# Recognition of a secreted Streptomycetaceae protein by an antibody Fv

The target is a secreted protein from the Streptomycetaceae, possibly a single domain of it.

Target sequence: MTDGDSPAVGAAVVDGGSGRVGIVTGRQGPLVRLRPLGGGREWDANPARVRPAGRDELLSAQLAEVNARSRKPL

Starting Fv: VH: QVQLVQSGAEVKKPGASVKVSCRASGYTFTESAIHWVRQAPGQGLEWMGWSFPYNGDTNYTQKFQGRVTLTTDTSINTAYMELSRLRPDDTAVYYCARRTLRGVFSFDLDPWGQGTLVTVSS VL: QSVLTQPPSASGSPGQSVTISCTGTSNSDVNMDYVSWYQHHPGKAPKLMIYEVSKRASGVPDRFSGSKSGNTASLTVSGLQAEDEADYYCNSFDSSGKFVFGGGTKLTVL

Here is the predicted structure of the unmutated complex.
């Protein structure tokens, strides 16, 4: 029997280990698997360092992703 | 039944170190962080830090940085708190507590160990 | 001094209700959406009562309830009983992932 029953897949979080905002996609053993907002390589985070992203943090990360895409060469 | 059982009371002199153990049972030890919290006489609960048994990661409150070491031994499902350079105001009951396993956003602590009294006196 | 401020004491008579507050200081970054409450009888381990502001832990009677308004979380104990006399602590974490307890409230049942 486990104390947890509700993974937060789709939730936006801050990984306190890397400082990155990510989206929960699942688990890897005891670790939490996260994807970057703009796509790309997923990473595994220590759940003890993961916290919910605040609204302002999420907006800032989304704006940074939009700005990074607008700077790509043709 | 999830249970944390701590080592017995300690009496230490100033300048010594103490190492308190916390043996876990009833769940998969590597899945959750173990927190350490103390209460000095007449004071409230004070968070010291956590250790994560899966990979040995730790986080400490700034007050205890450099004096506290949190470790785990996964072969015997046991977490340890070592506090060095003890002072009389380190006299306290020291608790271990498990972060609950409900999900990514479970930040509450359940269960707690029974507590270990550490007395520091000359 | 904790960044989570609780009154040092509260009291009520058997059968009454009492509310204990827990306020984040204006310059703290403590997440008030994830406040937990712990009951502590001296000589025993602390016991989780409420998590995530308002959710009761397993086995906790429904006369214990939690709520939040703005930067203040509250624990309400209704139908006070003698065994409710204890210290009560709120707890949460900051943006760096460090945890903090409030200073504690001694609840006396008169």
């Amino acid at each position: 029997m486990t104390d947890g029953d509700s993974p937060a897949v789709g939730a936006a979080v801050v990984d306190g280990g890397s400082g990155r905002v990510g989206i929960v996609t699942g688990r890897q053993g005891p670790l939490v698997r996260l994807r970057p907002l703009g796509g790309g390589r997923e990473w595994d985070a220590n759940p003890a360092r993961v916290r919910p992203a605040g609204r302002d943090e999420l907006l800032s990360a989304q704006l940074a992703e939009v700005n990074a895409r607008s700077r790509k060469p043709l | 039944q999830v249970q944390l059982v701590q080592s017995g009371a300690e009496v230490k002199k100033p300048g010594a170190s103490v190492k308190v153990s916390c043996r876990a049972s009833g769940y998969t030890f590597t899945e959750s962080a173990i927190h350490w919290v103390r209460q000095a006489p007449g004071q409230g609960l004070e968070w010291m830090g956590w250790s994560f048994p899966y990979n040995g990661d730790t986080n400490y409150t700034q007050k205890f940085q450099g004096r506290v070491t949190l470790t785990t031994d996964t072969s015997i499902n046991t977490a340890y708190m070592e506090l060095s350079r003890l002072r009389p105001d380190d006299t306290a009951v020291y608790y271990c507590a498990r972060r609950t396993l409900r999900g990514v956003f479970s930040f509450d602590l359940d269960p707690w160990g029974q507590g270990t009294l550490v007395t520091v006196s000359s | 001094q904790s960044v989570l401020t609780q009154p040092p004491s509260a009291s009520g008579s058997p059968g009454q209700s009492v509310t204990i507050s827990c306020t984040g200081t204006s310059n703290s970054d403590v997440n008030m959406d994830y406040v937990s409450w712990y009951q502590h009888h001296p000589g025993k381990a602390p016991k989780l009562m409420i998590y995530e502001v308002s959710k009761r832990a397993s086995g906790v009677p429904d006369r214990f309830s939690g709520s939040k308004s703005g930067n203040t979380a509250s624990l309400t104990v209704s139908g006070l009983q003698a065994e409710d006399e204890a210290d009560y602590y709120c707890n949460s974490f900051d943006s760096s992932g460090k945890f903090v307890f409030g200073g504690g409230t001694k609840l006396t049942v008169l």

The site centres on target residues Asn46 to Pro52, a stretch that includes two prolines and two arginines. It extends to the strand and loop from Arg27 to Val32 and to residues near the N-terminus. Numbering runs sequentially along each chain, without an antibody numbering scheme.

All structures and outcomes here are computed, and no affinity has been measured. Each variant is compared with the parent, the best design up to that point.

## Variant 1

Heavy-chain Glu31Tyr with light-chain Ser95Leu gives a large predicted loss. In the parent, Glu31 of CDR-H1 grazes target Pro30, and the backbone of Ser95 in CDR-L3 hydrogen-bonds to target Arg51. Leucine could in principle keep that bond, but the variant has no reliable pose to show what changes.

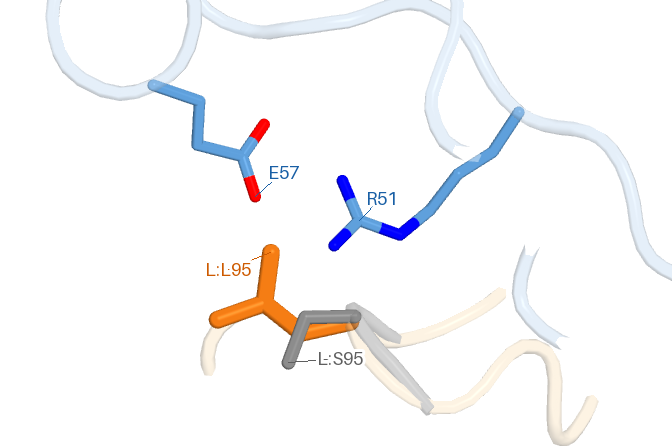
Light-chain Ser95Leu is overlaid on the parent's pose, with the old side chain gray, the new one orange and target Arg51 and Glu57 blue. Dashes in these pictures mark polar contacts in a single prediction; only those that persist from model to model count as bonds in the text.

## Variant 2

With heavy-chain Tyr54Leu/Gly103Asn, the modelled interface deteriorates sharply and no clear binding mode emerges. The parent's Tyr54, in CDR-H2, lies against target Pro30 and Leu31, while Gly103 in CDR-H3 brushes target Gly4, Ser6 and Arg27. Aromatic faces suit proline rings, so losing the tyrosine may contribute.

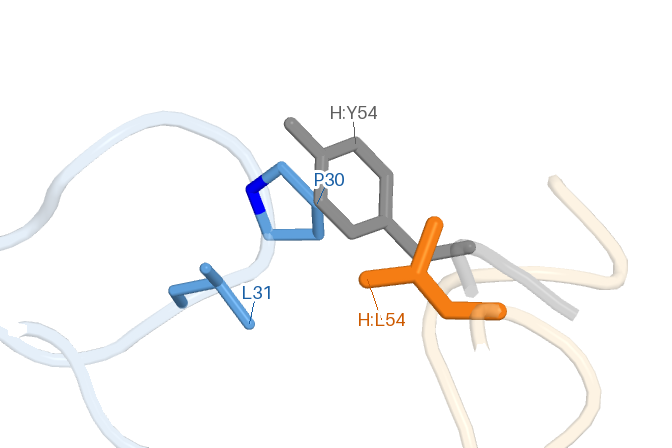
Heavy-chain Tyr54Leu is shown with target Pro30 and Leu31.

## Variant 3

Heavy-chain Asn59Arg with light-chain Tyr34Met is much less likely to bind, by the model, which cannot place it reliably. Asn59 lies at the edge of target Arg49, where another positive charge could be repelled. Methionine also removes the CDR-L1 ring that rests on target Pro52.

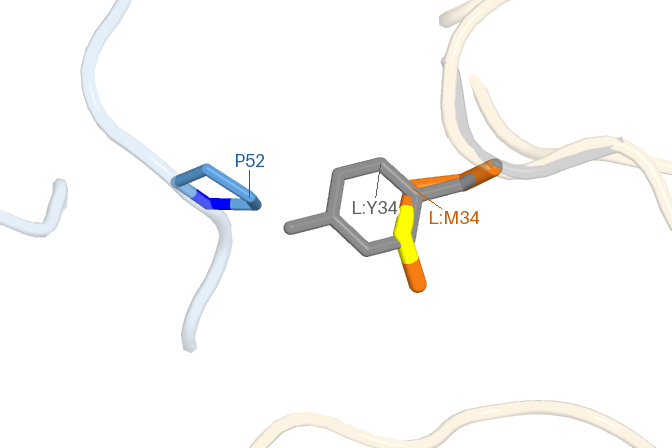
Light-chain Tyr34Met is overlaid on the parent's pose beside target Pro52.

## Variant 4

The predicted effect of heavy-chain Val104Gly with light-chain Tyr34Ser is negative. The parent's Val104 contacts target Val24 and Val32, and Tyr34 covers target Pro52. Both replacements strip away nonpolar surface, a plausible cost, although the new pose is uncertain.

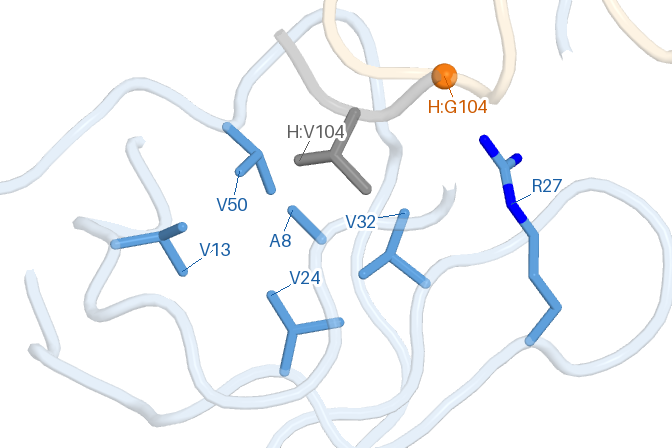
Heavy-chain Val104Gly is overlaid on the parent's pose near target Val24 and Val32.

## Variant 5

Heavy-chain Ala33Ser with light-chain Tyr34Thr is expected to be a much weaker binder, and its placement is unresolved. Ala33 only skims target Ala48, whereas Tyr34 rests on target Pro52. Three different replacements of that tyrosine now accompany losses, suggesting that its ring matters, though each has a partner edit.

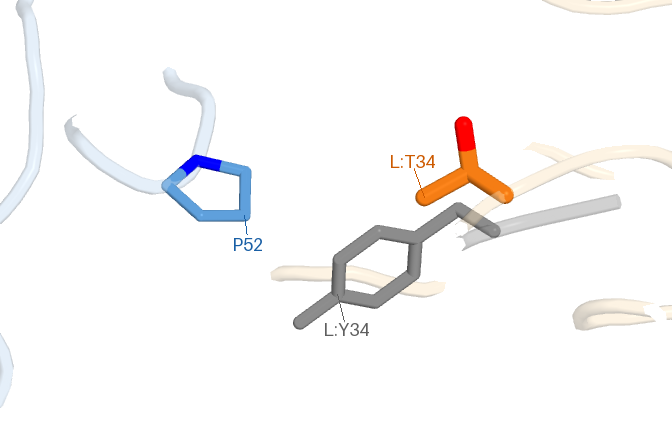
Light-chain Tyr34Thr is shown beside target Pro52.

## Variant 6

Heavy-chain Arg102Met/Gly103Phe brings a predicted gain and becomes the parent. Arg102 lay against target Gly4 and made backbone-to-backbone hydrogen bonds with target Asp5 and Ser6. In a shifted pose, Met102 instead meets target Pro47 and Ala48, and Phe103 lies against target Arg27, which glycine hardly reached.

Heavy-chain Glu31 settles onto target Pro30, while heavy-chain Phe52 and Val104 lose target Leu31 and Val32, respectively. Methionine suits a small nonpolar patch and an aromatic ring can pair with arginine, so either edit could supply the benefit.

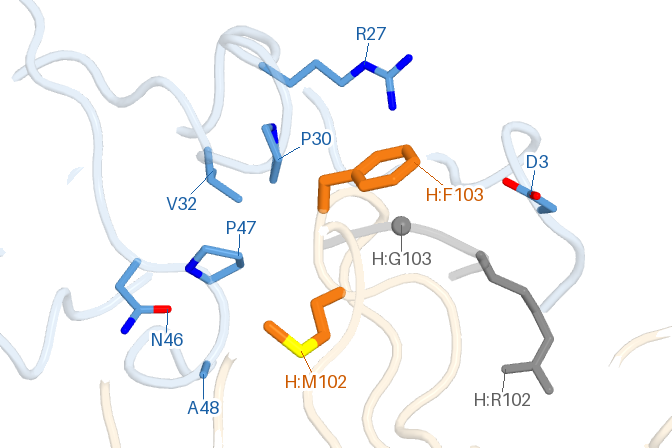
Heavy-chain Arg102Met/Gly103Phe is shown near target Arg27, Pro47 and Ala48, with the old binder overlaid on the new pose.

## Variant 7

Heavy-chain Glu31Tyr with light-chain Ser96Asp produces a predicted loss. Tyr31 keeps the contact with target Pro30 and adds target Gly29, while neither serine nor aspartate at light-chain 96 touches the target consistently. These contacts do not explain the decline.

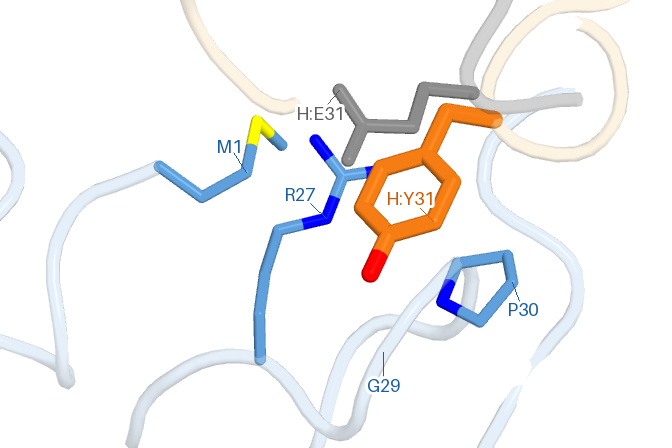
Heavy-chain Glu31Tyr is shown with target Gly29 and Pro30.

## Variant 8

For heavy-chain Asp57Gly with light-chain Tyr51Thr, the predicted effect is strongly negative, leaving no dependable pose. The parent's Asp57, in CDR-H2, hydrogen-bonds to target Asn46 and forms a salt bridge with target Arg49. Glycine can reproduce neither side-chain interaction. The other edit removes a framework ring that contacts target Met1.

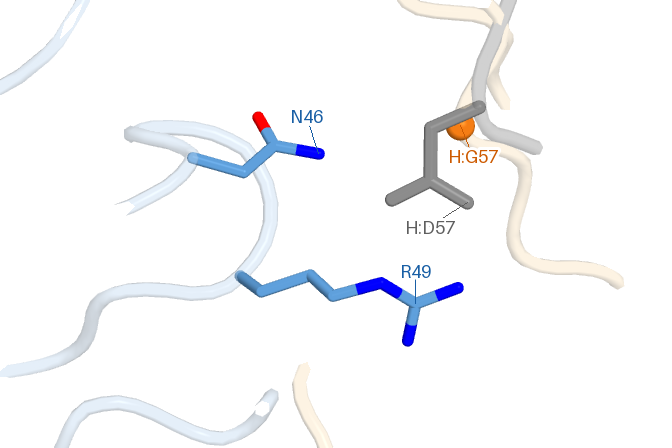
Heavy-chain Asp57Gly is overlaid on the parent's pose beside target Asn46 and Arg49.

## Variant 9

Heavy-chain Glu31Trp/Phe52Thr leads to a large predicted loss and an uncertain pose. In the parent, Glu31 meets target Pro30, and Phe52 of CDR-H2 covers target Asn46 and Pro47. Threonine is probably too small to replace that ring, and the bulk of tryptophan may also be awkward.

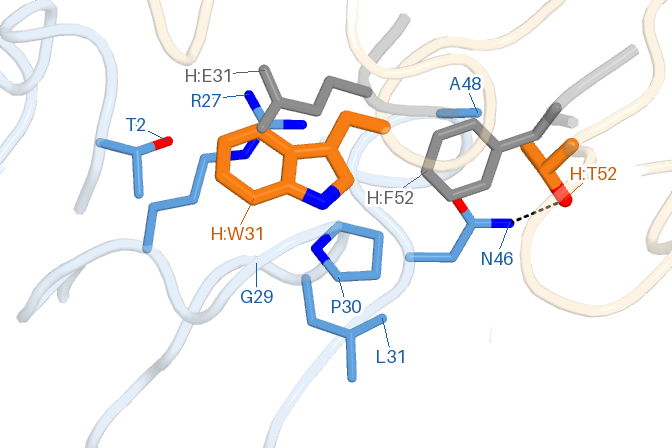
Heavy-chain Glu31Trp/Phe52Thr is shown near target Pro30, Leu31 and Asn46.

## Variant 10

Heavy-chain Phe52Tyr/Thr58Pro is far less likely to bind, by the model, and finds no convincing orientation. Tyrosine adds a hydroxyl to the ring that contacts target Asn46 and Pro47. Proline restricts the backbone and removes its NH, which could disturb the hydrogen bond from the Thr58 backbone to target Arg49.

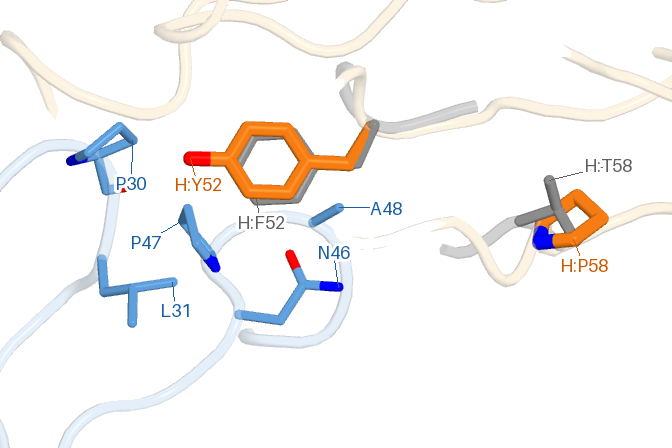
Heavy-chain Phe52Tyr/Thr58Pro is overlaid on the parent's pose near target Asn46, Pro47 and Ala48.

## Variant 11

The modelled interface deteriorates greatly with heavy-chain Trp50Tyr/Leu101Ile. The parent's Trp50, in CDR-H2, spans target Ala48 and Arg49, while Leu101 just reaches target Gly4. A smaller ring may cover less, and isoleucine's branching may reshape CDR-H3, but there is no trustworthy pose to check either idea.

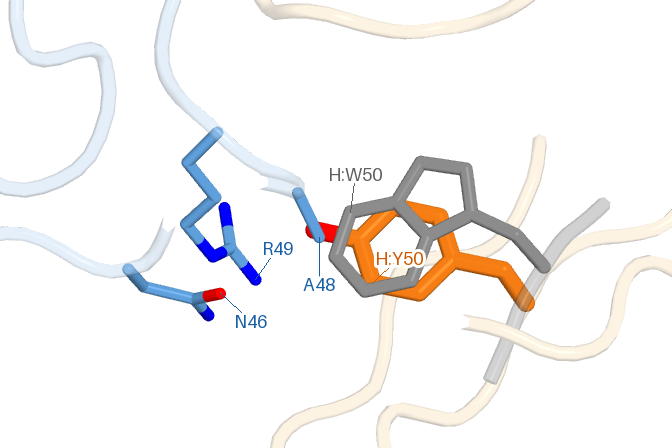
Heavy-chain Trp50Tyr is shown with target Asn46, Ala48 and Arg49.

## Variant 12

Heavy-chain Trp50Ile/Asp57Trp is expected to be a far weaker binder, with no settled pose. Target Arg49 loses both the indole that lies against it and the carboxylate that balances its charge. A tryptophan at heavy-chain 57 evidently does not make up for the pair.

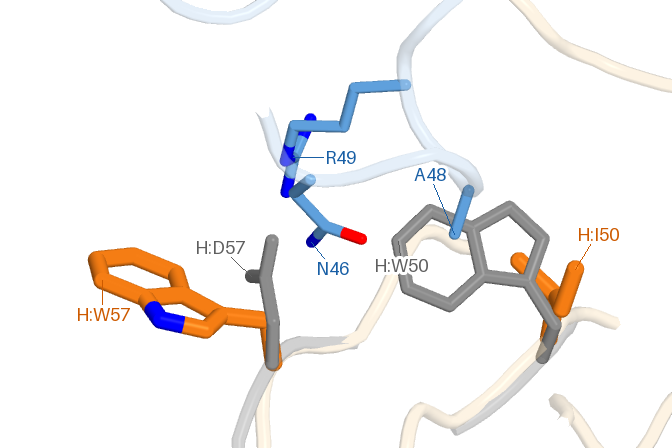
Heavy-chain Trp50Ile/Asp57Trp is overlaid on the parent's pose near target Asn46, Ala48 and Arg49.

## Variant 13

A large predicted loss follows heavy-chain Tyr54Met/Asp57Thr, and the binding mode is again undetermined. Methionine lacks the flat face that Tyr54 presents to target Pro30 and Leu31. Threonine might hydrogen-bond to target Asn46, but cannot form the salt bridge with target Arg49.

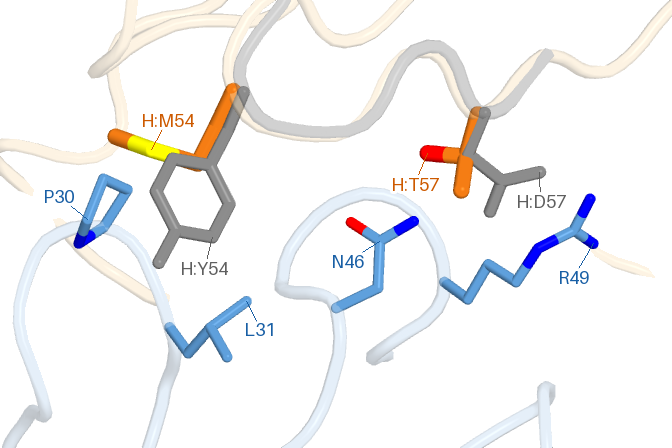
Heavy-chain Tyr54Met/Asp57Thr is overlaid on the parent's pose near target Pro30, Leu31, Asn46 and Arg49.

## Variant 14

With heavy-chain Glu31Tyr/Asp108Tyr, the modelled interface improves greatly, and both edits pass into the new parent. Tyr31 extends the contact with target Pro30 to Gly29. Asp108 had no steady partner, and Tyr108 only brushes target Thr2. The pose shifts: heavy-chain Leu101 gains a backbone hydrogen bond to target Arg27 and settles against target Pro47 and Ala48, while heavy-chain Phe103 leaves Arg27.

Tyr31 makes the same contacts in variant 7, a predicted loss, so those contacts alone cannot account for the gain. Tyr108 may help by rearranging CDR-H3, but it is never tested alone.

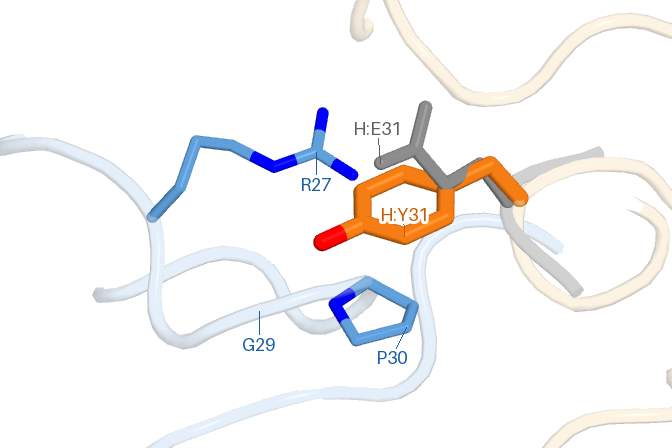
Heavy-chain Glu31Tyr is shown with target Arg27, Gly29 and Pro30.

## Variant 15

The predicted effect of light-chain Ser95Leu/Phe99Trp is negative. Leu95 retains the backbone hydrogen bond to target Arg51 and adds packing there, while light-chain 99 has no steady contact before or after.

The pose moves, however. Heavy-chain Tyr31 reaches target Arg27, and heavy-chain Met102 takes over target Pro47 and Ala48 from Leu101, which also loses its bond to Arg27. This CDR-H3 rearrangement may outweigh the added packing.

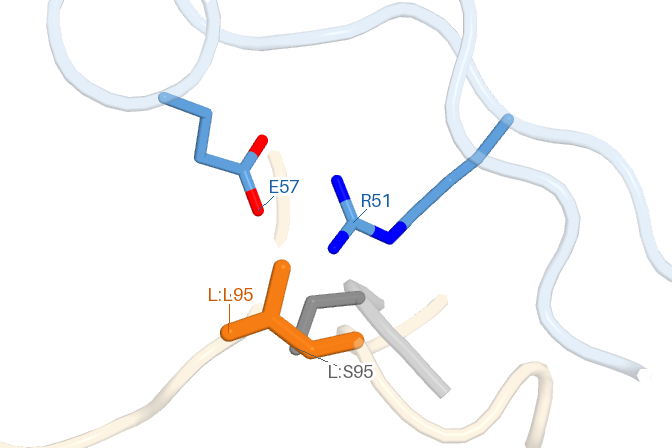
Light-chain Ser95Leu is shown with target Arg51 and Glu57.

## Variant 16

Heavy-chain Tyr31Thr/Phe52Leu is much less likely to bind, by the model. Thr31 loses steady contact with target Gly29 and Pro30. Phe52, which in this parent spans target Leu31, Asn46 and Pro47, gives way to a leucine that meets only target Ala48. The smaller side chains seem unable to cover these proline-bearing surfaces.

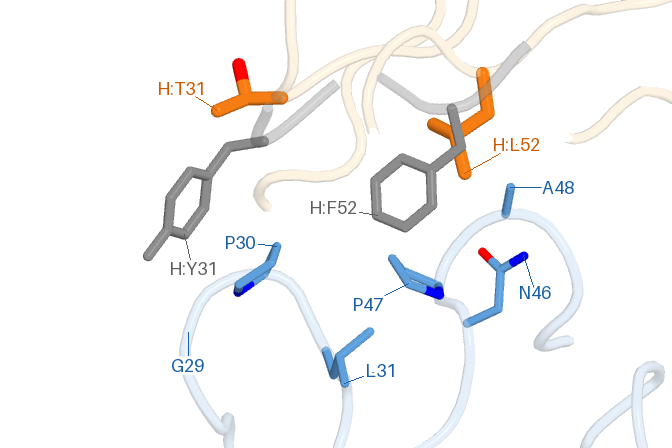
Heavy-chain Tyr31Thr/Phe52Leu is shown near target Gly29 to Leu31 and Asn46 to Ala48.

## Variant 17

The modelled interface deteriorates markedly with heavy-chain Met102Gly and light-chain Tyr34Leu. The parent's Met102 hydrogen-bonds to target Arg27 through its backbone, whereas Gly102 merely grazes target Asp5 and Ala8. Leu34 still contacts target Pro52.

As the pose shifts, heavy-chain Leu101 loses target Arg27 and Ala48, and heavy-chain Asp57 loses its packing against target Arg49, although heavy-chain Phe107 gains target Val50. Glycine may make CDR-H3 too flexible to hold its backbone bonds.

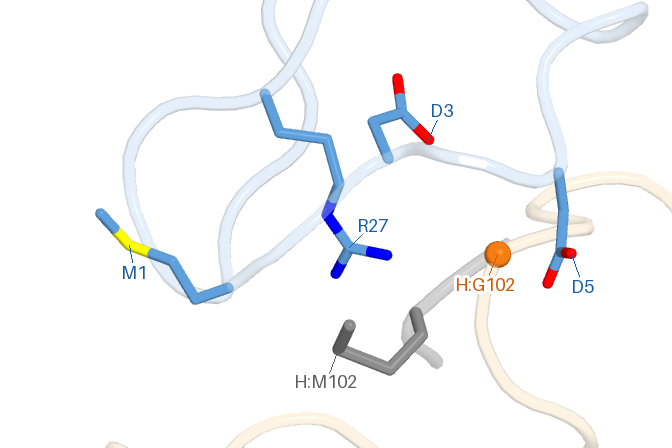
Heavy-chain Met102Gly is shown near target Asp3, Asp5 and Arg27.

## Variant 18

Heavy-chain Asp57Glu/Arg99Met gives a large predicted loss, with no reliable pose. Glutamate keeps the charge, but its extra methylene may misalign the bonds to target Asn46 and Arg49. Arg99 only skims target Pro47, Ala48 and Val50 in this parent, yet could support CDR-H3, so either edit may be responsible.

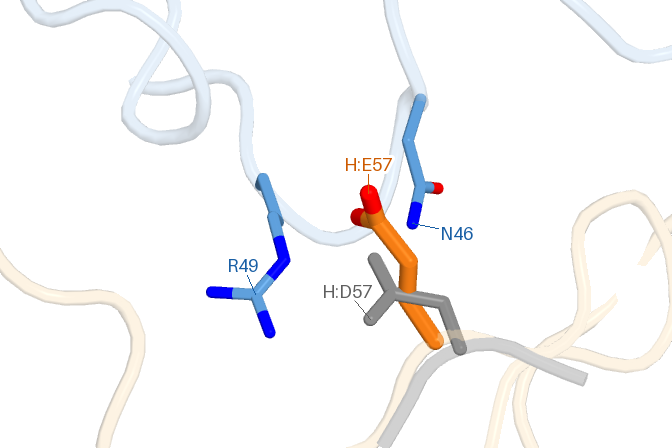
Heavy-chain Asp57Glu is overlaid on the parent's pose beside target Asn46 and Arg49.

## The final design

The best design is variant 14, carrying heavy-chain Glu31Tyr/Arg102Met/Gly103Phe/Asp108Tyr and the original light chain. It is expected to be a much stronger binder than the starting Fv, with moderate confidence in the modelled interface.

Final Fv: VH: QVQLVQSGAEVKKPGASVKVSCRASGYTFTYSAIHWVRQAPGQGLEWMGWSFPYNGDTNYTQKFQGRVTLTTDTSINTAYMELSRLRPDDTAVYYCARRTLMFVFSFYLDPWGQGTLVTVSS VL: QSVLTQPPSASGSPGQSVTISCTGTSNSDVNMDYVSWYQHHPGKAPKLMIYEVSKRASGVPDRFSGSKSGNTASLTVSGLQAEDEADYYCNSFDSSGKFVFGGGTKLTVL

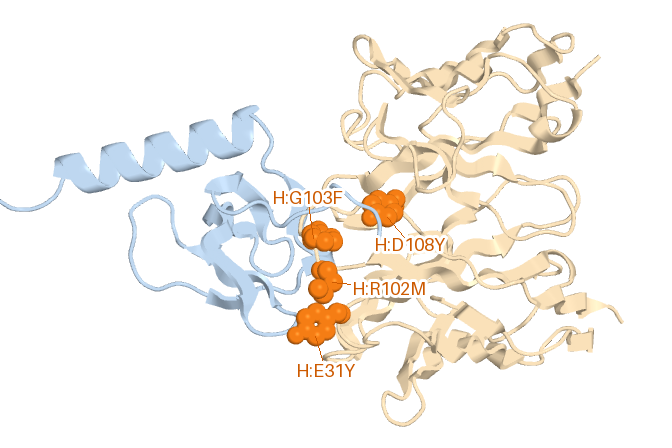
The final complex has the target in pale blue, the binder in pale orange and the changed side chains as orange spheres.

## What this target wants from a binder

The predictions favor aromatic rings against the target's prolines: heavy-chain Tyr31 and Tyr54 at Pro30, heavy-chain Phe52 at Pro47, and heavy-chain Phe105 and Phe107 with light-chain Tyr34 and Phe93 at Pro52. At target Arg49 they favor a broad ring and a short acid, supplied by heavy-chain Trp50 and Asp57. The backbones of heavy-chain Thr58 and light-chain Ser95 add hydrogen bonds to target Arg49 and Arg51.

They also favor a nonpolar stretch at heavy-chain 101 to 105, together with Tyr108. Here the Leu101 and Met102 backbones bond to target Arg27, Leu101 covers target Pro47 and Ala48, Phe103 meets target Asp5 and Ser6, and Val104 meets target Val32.

The predictions disfavor shrinking the contacting rings, replacing heavy-chain Asp57, or introducing glycine at heavy-chain 102 or 104. Because all edits come in pairs, these preferences remain inferences, firmest where several replacements agree, as at heavy-chain 52 and 57 and light-chain 34.